# A helical minibinder against a Blautia DUF3164 family protein

The starting design, a 65-residue minibinder, laid two helices against a DUF3164 family protein from Blautia. All structures and binding outcomes here were computed, and none was checked by experiment.

Target sequence: MTLGLLKLKVSEEEKNQKKSTEDLEETLRKLRLQKNQLIEIIQEKDQEIKKLRAKDEALRNRMAGCQEQSPVGPVQHNGIGQVMHGIFLEMETREALVPYKNKSKNSQEFFKFRKDDFDAVLKELAVTGQGKISGFSTSEILRFMVQTSVMKIQGSGKHYWMDTQDGQRVKVLLICKTAYEYFLREWEGA

Starting design: MTRRERRRAFSAEQFLFFARNAARVQRIEAAGGGDAYKRIQRLQDEFQAEFQRDYEALNRADERD

Structure prediction before any mutation:
């Protein structure tokens, strides 16, 4: 390869690198626009759902003659985000979260929470929480936590990890600390 | 921009971030294969690190106000 051809090859590689960076920036701009449009659509659909639920409640009351002894207002359908908020609030109340920092290069922070305690939280919310987890099975909740990366999964596919606590091996869940704080404190579902 | 407005915008953006992550995991689950869960685990690590960075940046912005 002559010296002139090498210089041309280097110049072409530099142009390709700048073009690739510009293409990525354009893609990011388009994704941000799409995200904003989707947020607006979600907000509009949420308002439509609230209006339709109000109309449905009014219709049911007119047809029923308004003699129900309901302890609480109309039936509510919780979204999965509201379910996660309720679960994490109960986990915080139990004060059973054990801080854990992964030794990997990323140094990610988690909470360890015993699987038995998590199962008890789900059972408690199903019985005394007025249906806070209504409409979702334990399986669906765990799948959601894995899919959203709220809960770390093993490479084997197991949802739990083994830990030694008080001289005994127990099953624990690894809950991402930042995702926990988000659903507990920052999530603003309707 | 107020602290409340900044956190509301962050919350809406991060909800979509969670939804995109879930879709990627679902595609890996559907495709299957012997390394599916290891690929999911790596994806989780990437999204958790990105979320941590974004959340820390939000908190720094609040401190400047």

Binder helix 1 ran from target E186 and Y182 to Q147. Helix 2 returned along the target's S149–G157 loop toward T178. Each new design was made from the best so far, the incumbent, and its replacements were kept only if it did better.

## Around target Y182 and Q147

The first design combined F18L and Y55P. Binder F18 had rested on target T148, Y182 and F183, and binder Y55 on target T178, E181 and E186. The variant's predicted binding fell far below the incumbent's. No reliable pose emerged. Leucine probably covered less of the aromatic patch, while proline may have distorted helix 2.

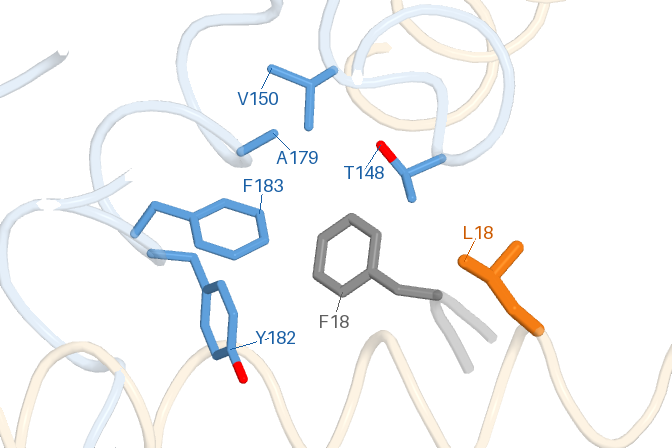
F18L is shown near target T148, Y182 and F183, with the old side chain gray, the new one orange and target residues blue. These views use one predicted model apiece and draw its polar contacts as dashes; some don't hold up in repeat predictions, and the text doesn't count them.

Next came E29V and Q48D. Binder E29 had formed a salt bridge with target R143, while Q48 had touched target F110 and C176 and hydrogen-bonded to the S149 backbone. The predicted result was a loss in affinity. The binder's placement became uncertain; aspartate, shorter and unable to donate a side-chain hydrogen bond, may have substituted poorly for glutamine.

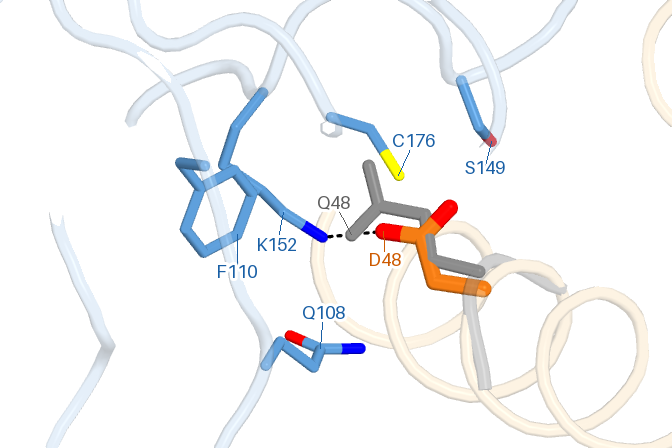
Q48D is shown with target F110, S149 and C176.

Q14W and A19R changed a glutamine lying against target Y182 and an alanine with no lasting contact. Together they were predicted to improve binding, and both were kept. The pose shifted and binder Q52 met target T178, but W14 found no steady partner and R19 sat near the like-charged target R60. These contacts did not readily explain the gain.

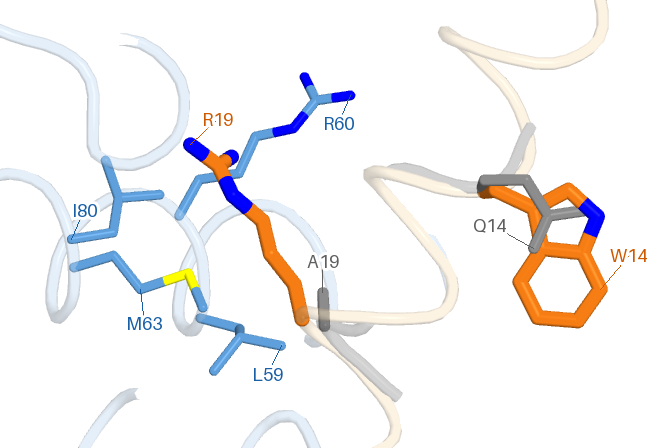
A19R and Q14W are shown with target L59, R60, M63 and I80.

F51L replaced a ring touching target T178, A179 and Y182, while E56S lay off the interface. Relative to the incumbent, the pair strengthened the predicted association and was carried forward. L51 still touched target T178 and A179, binder W14 and F15 gained contacts with target Y182, and binder S11 bonded to the target's E186 backbone. The smaller leucine may have made room for helix 1.

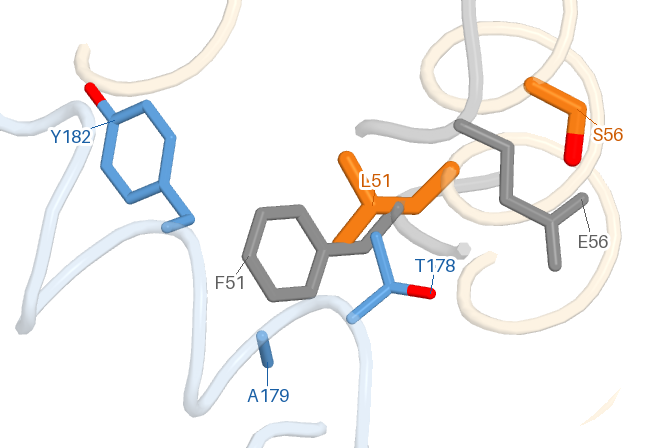
F51L and E56S are shown with target T178, A179 and Y182.

L16G changed a leucine that by then had no steady partner, and L51F one resting on target T178 and A179. This variant's modelled binding was far weaker than the incumbent's. In a shifted pose, F51 regained target Y182 and binder W14 lost it. The rings may have competed, and glycine may have loosened helix 1.

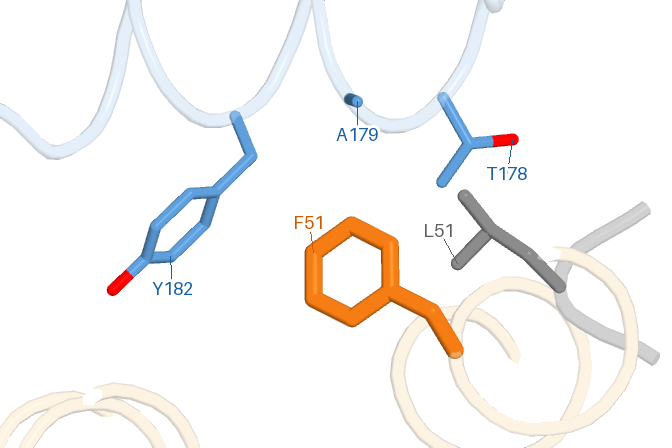
L51F is shown beside target T178, A179 and Y182.

## The charged edges and the central loop

R7K and E29K altered the binder's salt-bridge partners for target E186 and R143, respectively. In the prediction, the variant greatly underperformed the incumbent. K7 only grazed target E188, and K29 held no contact. Lysine may have lacked arginine's reach at position 7, and at 29 it was probably repelled by target R143.

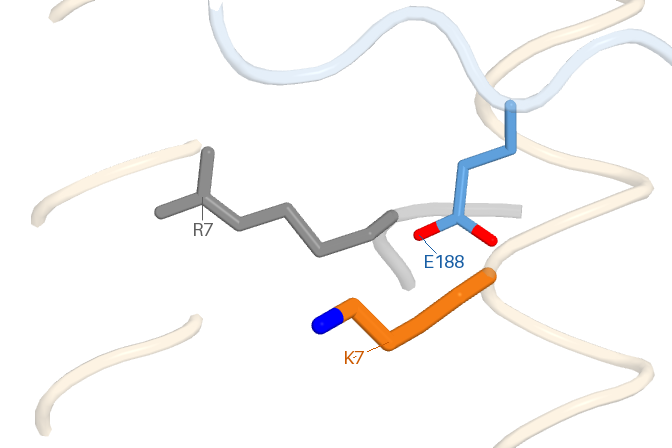
R7K is shown near target E188.

W14V and Q44W followed. Binder W14 had leaned on target Y182, and Q44 had hydrogen-bonded to the backbone of target V146, M151 and I153. The computed outcome was a large loss in affinity, and no dependable pose was found. A bulky indole presumably could not reproduce an amide's donor and acceptor pattern, though losing W14 may also have mattered.

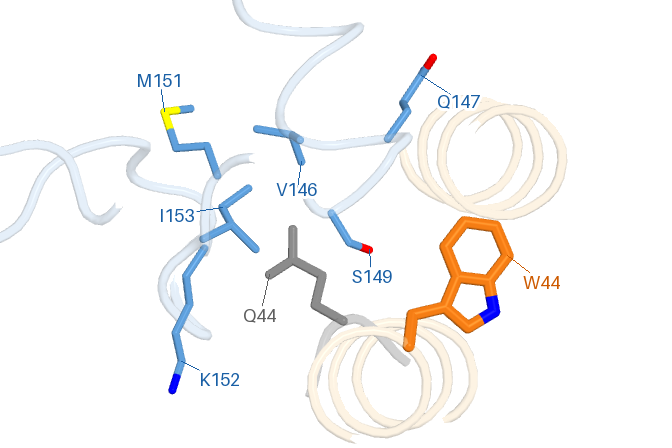
Q44W is shown among target V146, M151 and I153.

R8Y replaced an arginine lying against target E188, and Q52G a glutamine that skimmed target N106–E109 and T178. The pair was predicted to impair binding severely. With the pose unresolved, plausible causes were the loss of positive charge beside an acidic patch and glycine's poor support for helices.

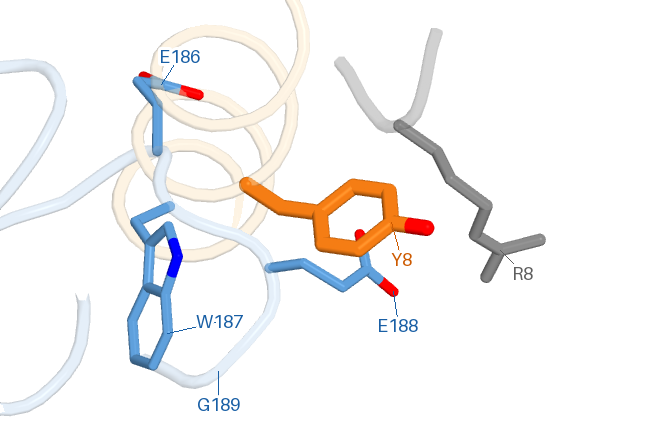
R8Y is shown with target E186, W187 and E188.

## Along the faces of both helices

F17A removed a ring without a regular target partner, while A22Q lengthened a residue that touched target Q147 and shared a backbone hydrogen bond with it. These replacements strengthened the computed association and entered the incumbent. Q22 kept those contacts, added a hydrogen bond to target Q147 and reached F144 and T148, although binder E29 lost its salt bridge. The longer reach plausibly helped, but neither replacement was tested alone.

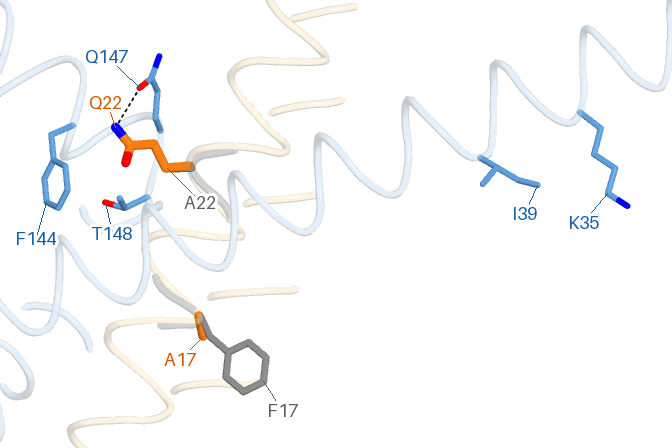
A22Q and F17A are shown with target F144, Q147 and T148.

V25E and L51P changed a valine against target Q147 and the leucine against target T178 and A179. Predicted binding was much weaker than the incumbent's, with no trustworthy pose. Proline lacks the backbone NH that a helix needs, and glutamate may have brought an unpaired charge into the interface.

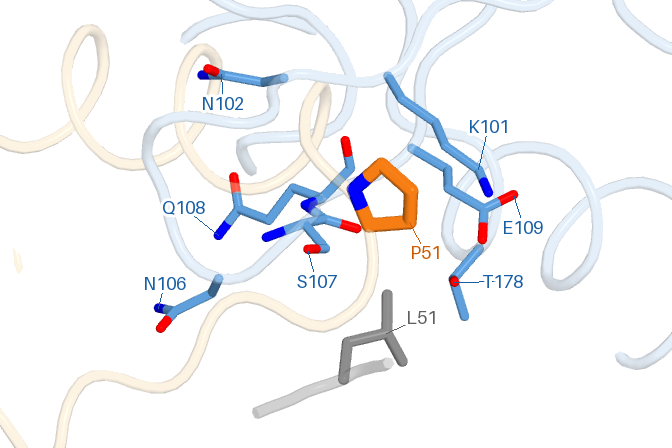
L51P is shown with target N106, Q108 and T178.

S11A and R19A shortened a serine bonded to the target's E186 backbone and an arginine that brushed target I80 and F144. The variant was predicted to underperform the incumbent by a wide margin. It could not be placed reliably, but loss of the serine hydroxyl was one possible cause.

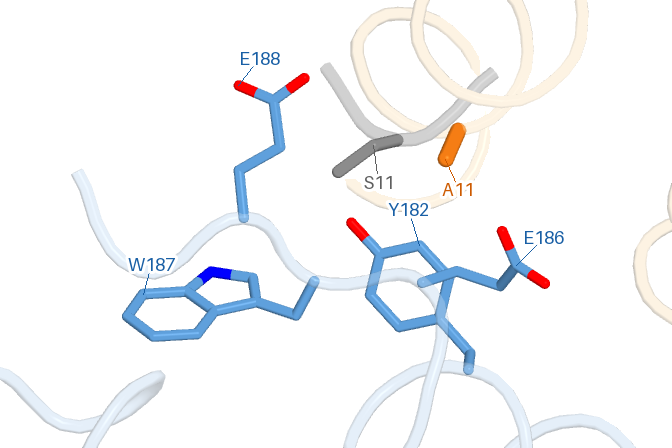
S11A is shown near target Y182 and E186.

S11W replaced that same serine, and Q48L the glutamine touching target F110, C176 and the S149 backbone. This meant a large drop in expected affinity. Both new side chains found packing, but the old residues' hydrogen bonds vanished, the pose moved, and binder F10, W14 and F15 lost contacts with target Y182. Nonpolar bulk apparently did not compensate.

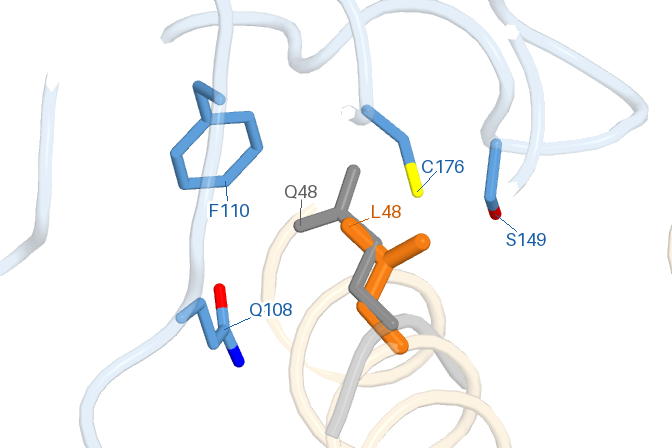
Q48L is shown with target F110, S149 and C176.

## The loop near target I153 and the flanking helices

Y37F removed the hydroxyl from a ring lying on target I153 and G155–G157, and L51Q put an amide where leucine met target T178 and A179. Together they impaired the predicted binding. F37 kept the loop contacts, whereas Q51 made only glancing ones, suggesting that a polar side chain suited that spot less well.

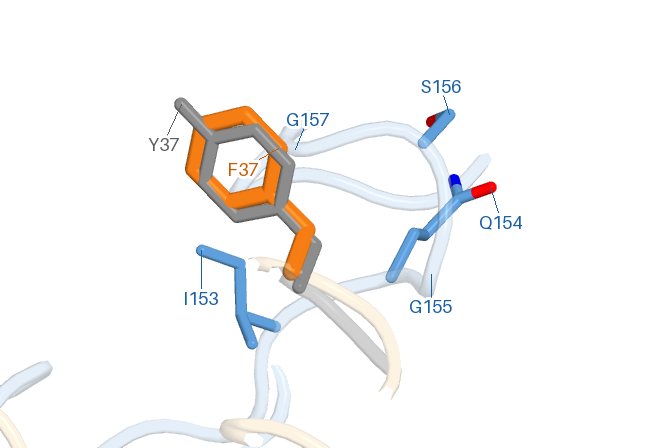
Y37F is shown against target I153 through G157.

N21H was paired with L51F. Binder N21 had hydrogen-bonded to target S149 and the Q147 and T148 backbone, while L51 had touched target T178 and A179. Relative to the incumbent, the modelled association weakened. H21 kept the bond to target S149 but lost those to the backbone, and F51 again reached target Y182. Either change could have been responsible.

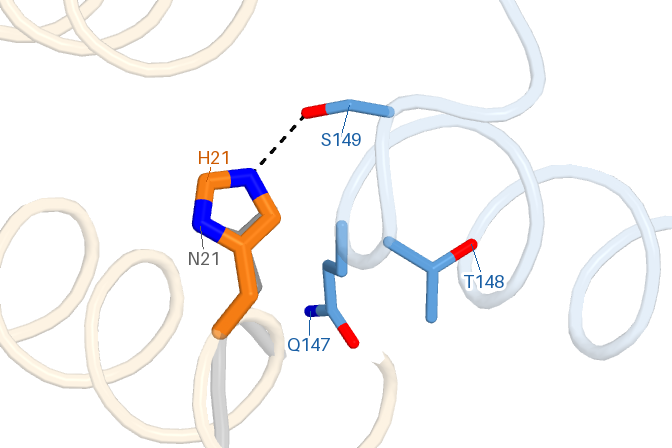
N21H is shown beside target Q147, T148 and S149.

R19K, at the arginine skimming target I80 and F144, accompanied Y37F, at the ring on the target's I153 loop. Expected binding was on par with that of the incumbent, which stayed. K19 grazed target I80 and F37 preserved the loop packing, so the tyrosine hydroxyl appeared dispensable.

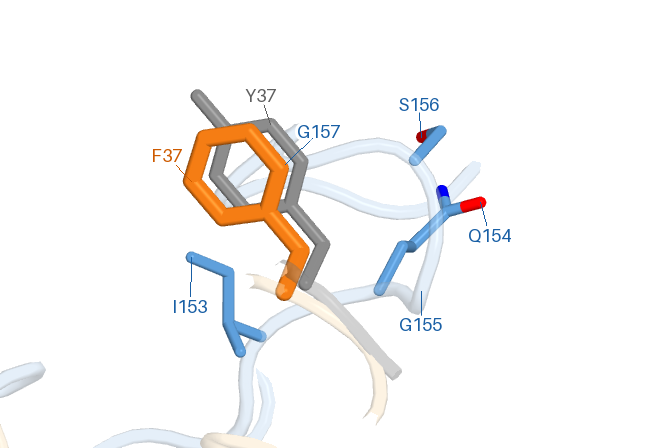
Y37F is shown with target I153, G155, S156 and G157.

Q22W and Q26Y replaced glutamines that both touched and hydrogen-bonded to target Q147. The variant's predicted binding paralleled the incumbent's, so neither was kept. W22 still bonded to target Q147 and also reached I80, while Y26 lay against target R60 instead. New packing may have offset the lost hydrogen bonds.

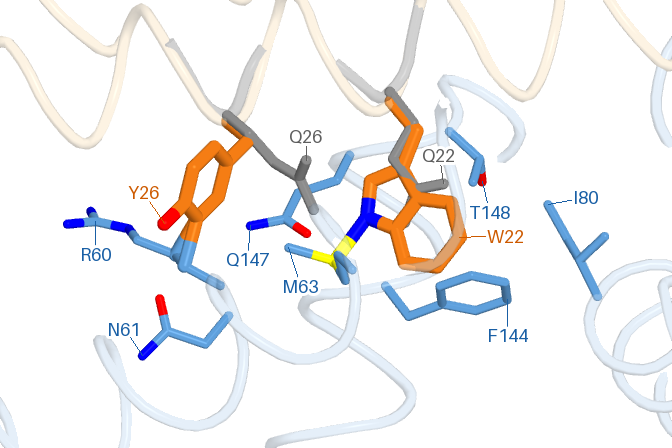
Q22W and Q26Y are shown with target R60, I80, F144 and Q147.

## The whole interface

The best design carried Q14W, F17A, A19R, A22Q, F51L and E56S. Its interface was modelled with confidence, and its predicted binding was far better than the starting design's.

Final design: MTRRERRRAFSAEWFLAFRRNQARVQRIEAAGGGDAYKRIQRLQDEFQAELQRDYSALNRADERD

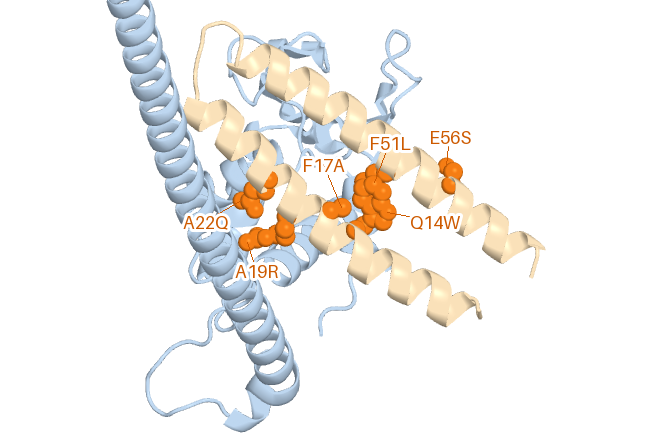
The final complex is shown with the target pale blue, the binder pale orange and side chains that differ from the start as orange spheres.

The predictions favored aromatic binder residues at 10, 14, 15 and 18 around target Y182 and F183, with a small, hydrogen-bonding serine at 11 and tyrosine at 55. At binder position 51, designs with leucine fared better than those with phenylalanine, glutamine or proline. Along target V146–I153, the predictions favored binder amides at 21, 41, 44 and 48, able to bond to exposed backbone. Binder position 22 accepted glutamine or tryptophan, and 37 tyrosine or phenylalanine. At the edges, the favored binder retained arginines at 7 and 8 near target E186 and E188, and glutamate at 29 near target R143 and Q147.

Because replacements came in pairs, these preferences remained inferences. The predictions argued against proline or glycine within the helices, against removing or reversing those edge charges, and against trading the hydrogen bonds of binder positions 11, 44 and 48 for bulk.